The target is YhaV, a bacterial toxin. The site is a largely helical surface, bordered by strands and loops, that mixes hydrophobic and charged side chains.

Target sequence: MSVNQPLVINGWNIFVHPLFLNRFEELLTQVEDLRQKYPQDYKKKNATKRLAAIAKLAFEIIPQDPTRSDYRQGTTLGDDYKHWFRAKFFQQYRLFFRYHQESKIIVFAWVNDDDSKRSYNSNTDAYRVFKKILETGHPPDNVIVTNGCFFKAICHSIRP

The binder has 64 residues, forming a long N-terminal loop and three helices.

Starting sequence: DDDDLNENSPDNRRYGFRRGLRRVFDRLARQHLPRALAAFRRARRQGGSDQEMFFAFMRALFAQ

Structure prediction before any mutation:
Amino acid sequence: MSVNQPLVINGWNIFVHPLFLNRFEELLTQVEDLRQKYPQDYKKKNATKRLAAIAKLAFEIIPQDPTRSDYRQGTTLGDDYKHWFRAKFFQQYRLFFRYHQESKIIVFAWVNDDDSKRSYNSNTDAYRVFKKILETGHPPDNVIVTNGCFFKAICHSIRP
Amino acid sequence: DDDDLNENSPDNRRYGFRRGLRRVFDRLARQHLPRALAAFRRARRQGGSDQEMFFAFMRALFAQ
């Protein structure tokens, strides 16, 4: 009944963290509600455009080459988190991910929403929110690879 | 407001979002979104992992 195959795109094995999936599902609910309320106009709505962008980034653009220099955030998350990358979209949104070259793995970890795009007098900046999440240990910063199989990452070590 | 997205940011242009996003919107408009959501929910009902749920949605959304 269930199709239990990994998602592989351009040789990259794609994984998602529960935090990413939670944000993704929230966005799906928003778009479904908009589609029911505005069947002719929902494609113009913010949530629908963000869903389309996230889908294209995760399914096509990032897997073409996750090592592109424009995904590097440098030390914005702090010196200990240089191996976390992000794709900027619509100027105020970030899709955070990491990759492991030897295992050909990409993990999508988190994406911000409307609450974390406010720019003035706010601790809700996307980088501040994600840094606090990383400091809690979720997503984990360690990667464990055993017998040619990759377990869901606890920590990921990436050499730029 | 729903119309305040900066679609012309340098990163959006580098991704080719104008053409690529139209293609995703076309899939949504052809009712792939309801099918993709149904696939997502079916994977959950069958005890699927987060990976399986996400993959079910994406495969159904981008299916020809």

Every structure and outcome here is computed, and none is measured in a laboratory. Each variant is built on, and compared with, the best design so far; replacements are always in the binder.

The first replacement, p.Arg30Ser, changes a loop arginine with no stable target contact. It is a predicted gain for binding and is kept. The serine only grazes target Tyr42, which hardly explains the gain, though contacts also rearrange along the binder's N-terminal loop.

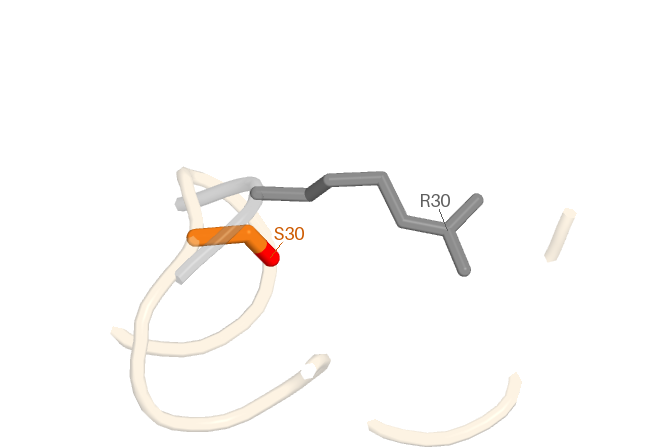
The p.Arg30Ser site, with the old side chain gray and the new one orange; target residues, blue in close-ups, are too distant to appear here. Here and below, any dashes link polar atoms that lie close in one sampled model; the discussion ignores those that don't recur across predictions.

In p.Arg14Glu + p.Tyr15Gly + p.Leu28Glu + p.Phe54Tyr, the original arginine, tyrosine and leucine hydrogen-bond to target Arg68, Lys88 and Tyr42, respectively, while the phenylalanine lies against target Val16, Phe20, Phe24 and Ala58. Predicted affinity declines steeply, and the variant is dropped. No reliable binding pose emerges. Removing a ring and charging a packed position could both be costly, but neither is tested alone.

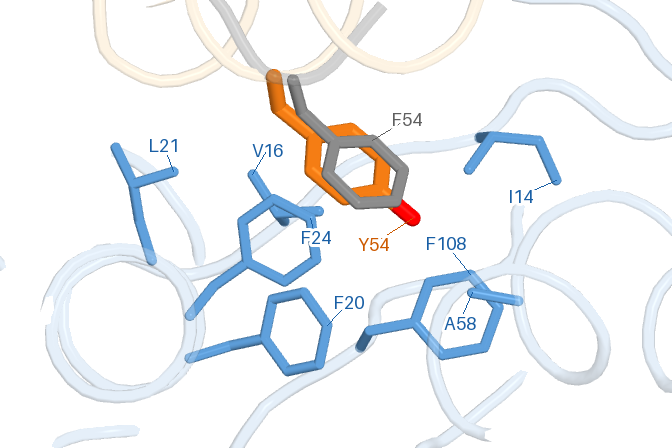
The p.Phe54Tyr site beside target Val16, Phe20 and Phe24.

The pair p.Glu52Val + p.Phe55Tyr alters helix 3, where the glutamate touches target Met1 and the phenylalanine meets target Leu7 and Ile14. The binder is expected to bind about as tightly, so neither is kept. The valine meets target Asn4, and the tyrosine adds a hydrogen bond to the target's Ile14 backbone, perhaps merely replacing one to water.

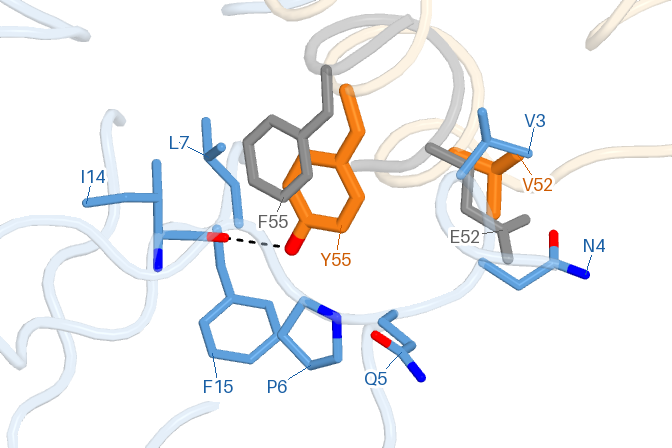
The p.Glu52Val + p.Phe55Tyr sites near target Asn4, Leu7 and Ile14.

Variant p.Phe25Leu + p.Gln51Thr changes a helix 1 ring resting on target Lys49 and Ala52, and a helix 3 glutamine against target Phe15. The modelled interaction benefits, and both carry forward. The leucine additionally reaches target Lys43 and Thr48, the threonine hydrogen-bonds to the target's Val16 backbone, and binder Asp26 gains a salt bridge to target Lys43. Either smaller side chain may allow a closer fit.

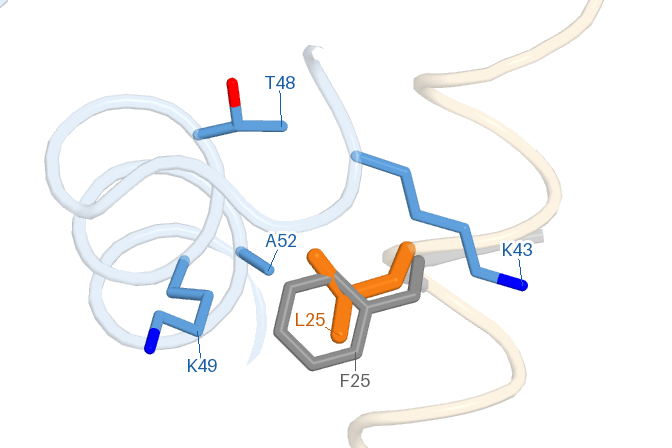
The p.Phe25Leu site among target Lys43, Thr48, Lys49 and Ala52.

In helix 2, p.Pro34Val replaces a proline lying against target Arg35. It is predicted to be binding-neutral and is set aside. The valine scarcely reaches that arginine, suggesting this contact contributes little.

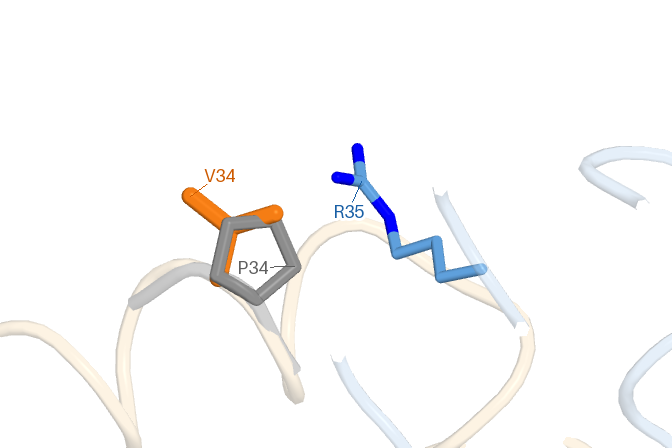
The p.Pro34Val site beside target Arg35.

Next, p.Val24Ile + p.Met58Leu changes a helix 1 valine touching target Ala52 and Lys56, and a helix 3 methionine touching target Phe24, Ala55 and Phe59. Computed affinity stays level with the best design so far, which stands. Only the contact with target Phe24 disappears, so similar hydrophobic side chains seem to serve equally well.

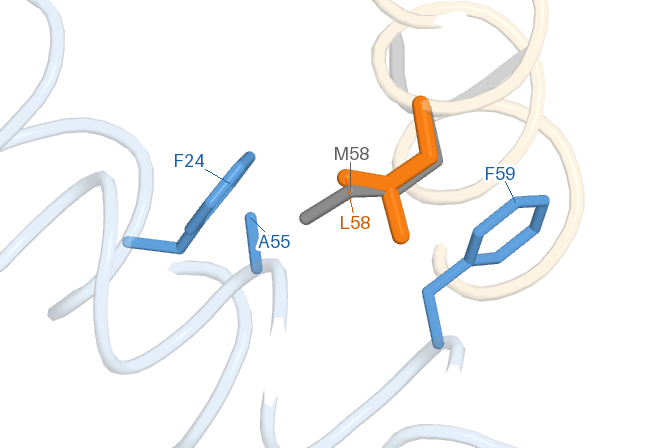
The p.Met58Leu site with target Phe24, Ala55 and Phe59.

Variant p.Asp2Glu + p.Arg14Tyr + p.Arg44Ile + p.Phe57Tyr spans the binder. In order, the old residues brush target Lys49, contact target Arg68 and Lys88, pair with target Glu25, and rest on target Phe24 and Leu28. The binder is expected to bind far less tightly, and the set is discarded. It can no longer be placed with confidence. Losing two positive charges may matter, but the effects cannot be separated.

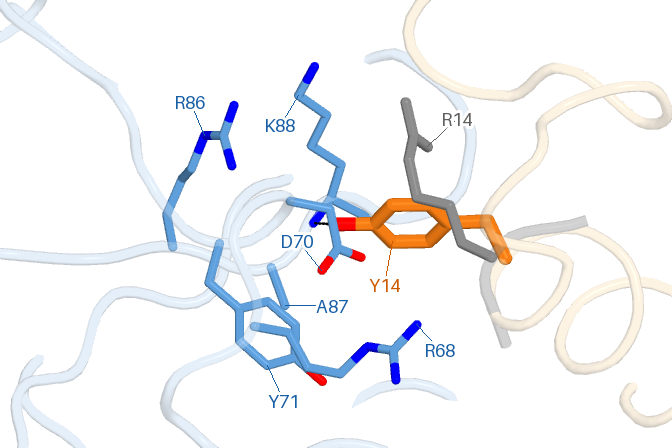
The p.Arg14Tyr site near target Arg68, Asp70 and Lys88.

With p.Phe55Asn, a small amide replaces a ring now touching target Leu7 and Phe59. The modelled interaction is essentially unaffected, and the variant is not adopted. The asparagine retains target Leu7 and hydrogen-bonds to the target's Ile14 backbone, plausibly offsetting the lost packing.

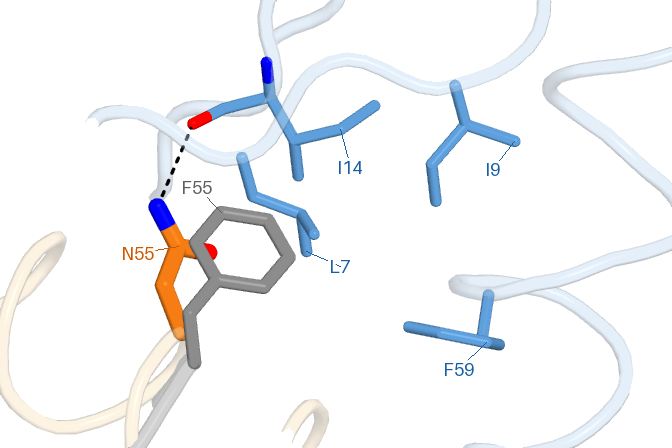
The p.Phe55Asn site with target Leu7, Ile14 and Phe59.

Replacement p.Phe40Lys removes a helix 2 ring covering target Leu21, Phe24, Glu25 and Leu28. It is binding-neutral in the prediction and is not retained. The lysine still touches target Leu28 and forms a salt bridge with target Glu25, while binder Arg41 and Arg44 lose theirs. Gains and losses may cancel.

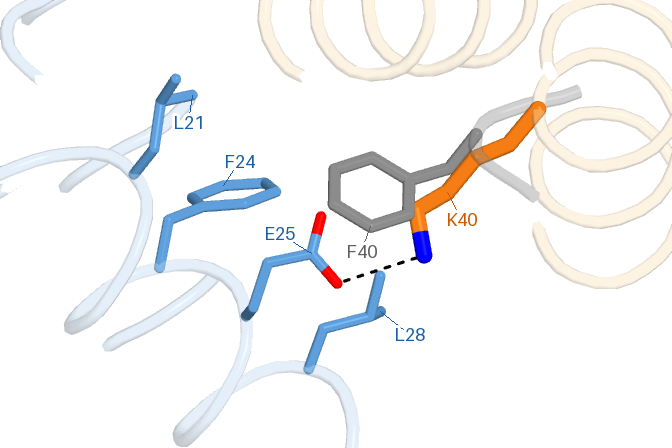
The p.Phe40Lys site facing target Leu21, Phe24, Glu25 and Leu28.

In p.Asp2Asn + p.Asp4Asn + p.Asp11Asn + p.Leu25Pro, the three loop aspartates between them graze target Lys49 and contact target Phe89 and Phe90, while the leucine sits against target Lys43, Thr48, Lys49 and Ala52. Predicted affinity falls far below the best design so far, which remains. The binder shifts, and of the four new residues only Asn4 even brushes the target, at Lys88. Proline lacks a backbone amide hydrogen and may disrupt helix 1, although neutralizing the loop could also contribute.

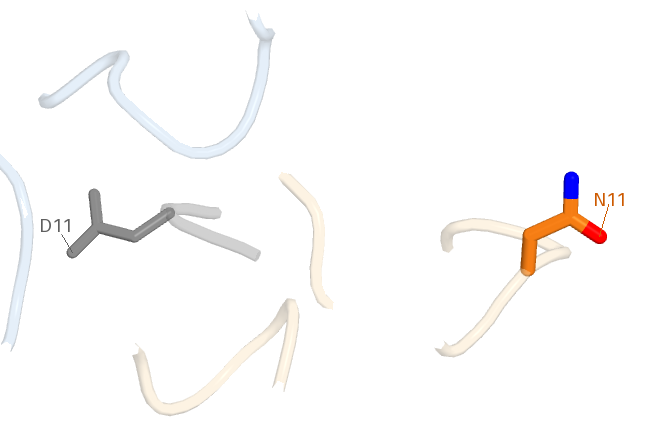
The p.Asp11Asn site, with the old binder overlaid on the new pose and no target residue close enough to draw.

Variant p.Leu28Pro + p.Gln31Leu + p.Pro34Gln + p.Phe40Val changes a helix 1 leucine contacting target Tyr42, Thr48, Leu51 and Ala52, two residues beside target Arg35, and the helix 2 ring over target Phe24. Binding is expected to be much weaker, so none is kept. The pose moves: binder Pro28 and Leu31 make no lasting contact, the glutamine skims target Tyr42, and the valine retains only target Leu28. Since positions 34 and 40 tolerate other replacements, the new helical proline is a reasonable, unproven suspect.

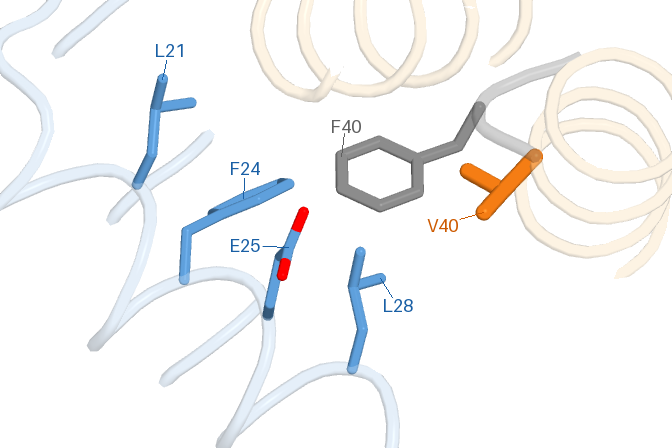
The p.Phe40Val site facing target Leu21, Phe24, Glu25 and Leu28.

In p.Asp4Ala + p.Asp26Glu + p.Leu33Val + p.Phe55Leu, the old residues respectively touch target Phe90, pair with target Lys43, lightly meet the target around Arg35, and lie against target Leu7 and Phe59. The modelled interaction suffers greatly, and the variant is dropped. The first three positions lose steady contact, and the new leucine keeps only target Leu7. Several small losses may add up.

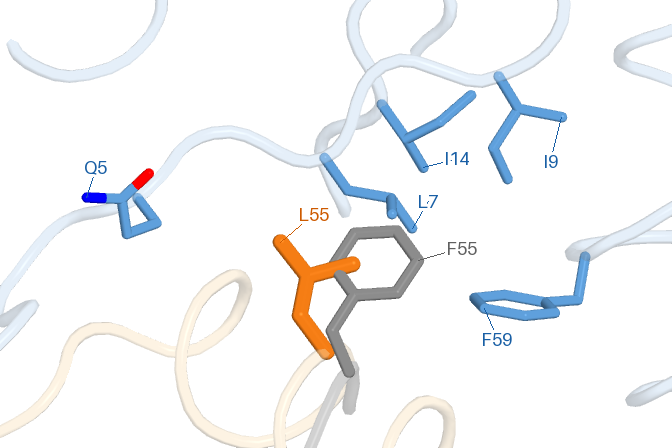
The p.Phe55Leu site near target Leu7, Ile14 and Phe59.

Replacement p.Arg44Phe changes the helix 2 arginine paired with target Glu25. It is computed to be binding-neutral and is left out. The phenylalanine finds no stable partner, so that salt bridge appears dispensable, as surface ion pairs often are.

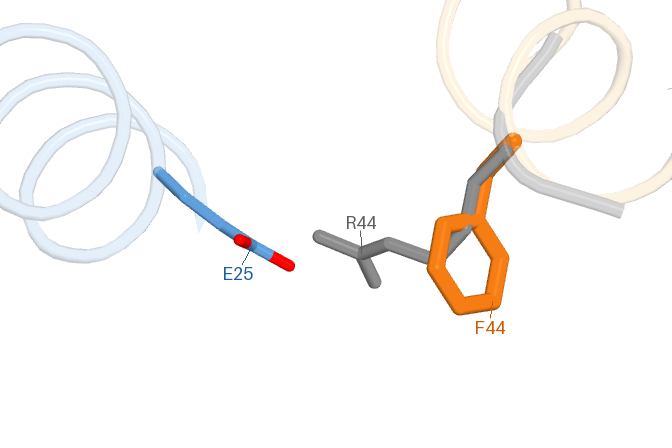
The p.Arg44Phe site beside target Glu25.

Variant p.Phe17Leu + p.Gln46Asn + p.Met53Ala + p.Phe55Asn involves all three helices. Binder Phe17 lies on target Ala53, Lys56, Leu57 and Phe90; the glutamine has no steady partner; the methionine touches target Leu21; and binder Phe55 meets target Leu7 and Phe59. Predicted affinity improves, and all four carry forward. The leucine trades target Phe90 for Ile61 and Phe89, binder Asn55 again bonds to the target's Ile14 backbone, and the other two make no stable contact. Binder Asp11 also gains a salt bridge to target Arg94. Because p.Phe55Asn alone is neutral, a better leucine fit is plausible, but no variant isolates it.

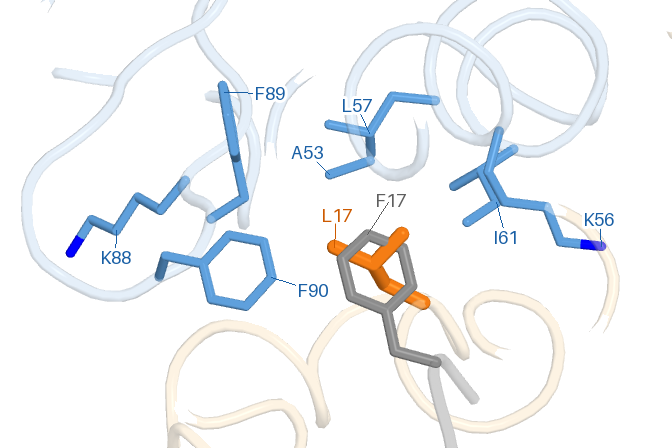
The p.Phe17Leu site among target Leu57, Ile61, Phe89 and Phe90.

Replacement p.Tyr15Phe removes the hydroxyl from a loop tyrosine that contacts target Leu57, Ile61, Asp70, Tyr71 and Ala87 and hydrogen-bonds to the target's Lys88 backbone. The binder is expected to bind about as tightly, and tyrosine stays. The new ring loses that bond and target Leu57 and Ile61 but keeps its other neighbours. A new salt bridge from binder Arg14 to target Asp70 may compensate.

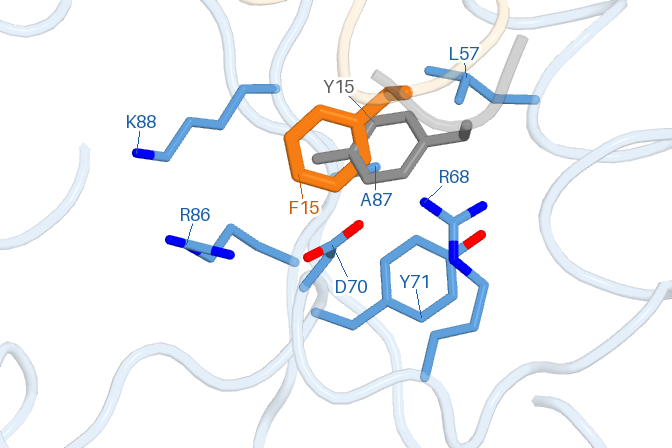
The p.Tyr15Phe site with target Asp70, Tyr71, Ala87 and Lys88.

In p.Leu5Asp + p.Asp50Ser, the loop leucine nestles among target Asn46, Lys49, Arg50, Phe90 and Tyr93, and the helix 3 aspartate touches target Pro18 and Leu21. The predicted interaction suffers badly, and the pair is rejected. In a shifted pose, binder Asp5 meets target Arg118 and Tyr120, while the serine keeps only target Leu21. A carboxylate probably suits the leucine's partly aromatic pocket poorly, though the serine may share responsibility.

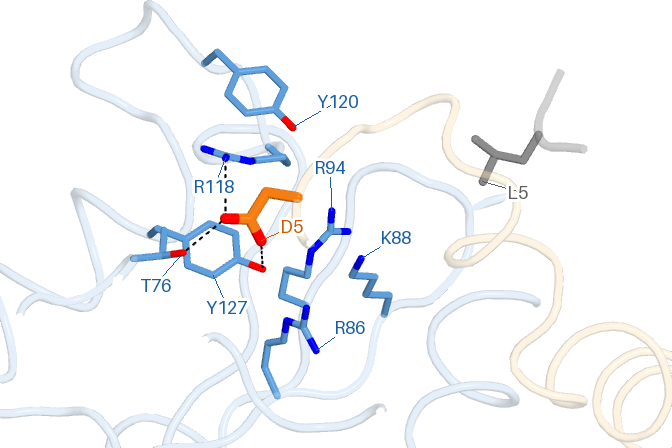
The p.Leu5Asp site near target Arg118 and Tyr120, with the old binder overlaid on the new pose.

The best design overall carries p.Phe17Leu + p.Phe25Leu + p.Arg30Ser + p.Gln46Asn + p.Gln51Thr + p.Met53Ala + p.Phe55Asn and is predicted to bind far better than the start.

Final sequence: DDDDLNENSPDNRRYGLRRGLRRVLDRLASQHLPRALAAFRRARRNGGSDTEAFNAFMRALFAQ

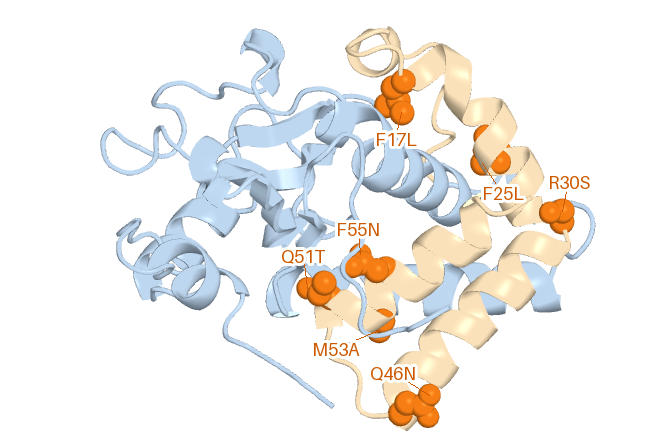
The final complex, with the target pale blue, the binder pale orange, and side chains that differ from the start as orange spheres.

Against YhaV, the predictions favor broad hydrophobic contact edged with polar bonds. In the binder's loop, that means Leu5 beside target Phe90 and Tyr93, an aromatic ring at position 15, and Asp11 near target Arg94. Helix 1 does best with leucines at 17, 25 and 28 along the target helix bearing Ala52, plus Asp26 opposite target Lys43 and a serine just beyond, at 30. Helix 3 covers target Phe24 and its neighbours with Phe54, Phe57 and a hydrophobic residue at 58, while its small polar Thr51 and Asn55 bond to the backbone of a target strand. Most of these preferences are inferred from contacts and grouped replacements. Binder positions 34, 40, 44 and 55 each tolerate a quite different side chain. The predictions disfavor combinations that put proline into helix 1, place negative charge at the packed positions 5 or 28, or strip the loop of its ring or charged side chains.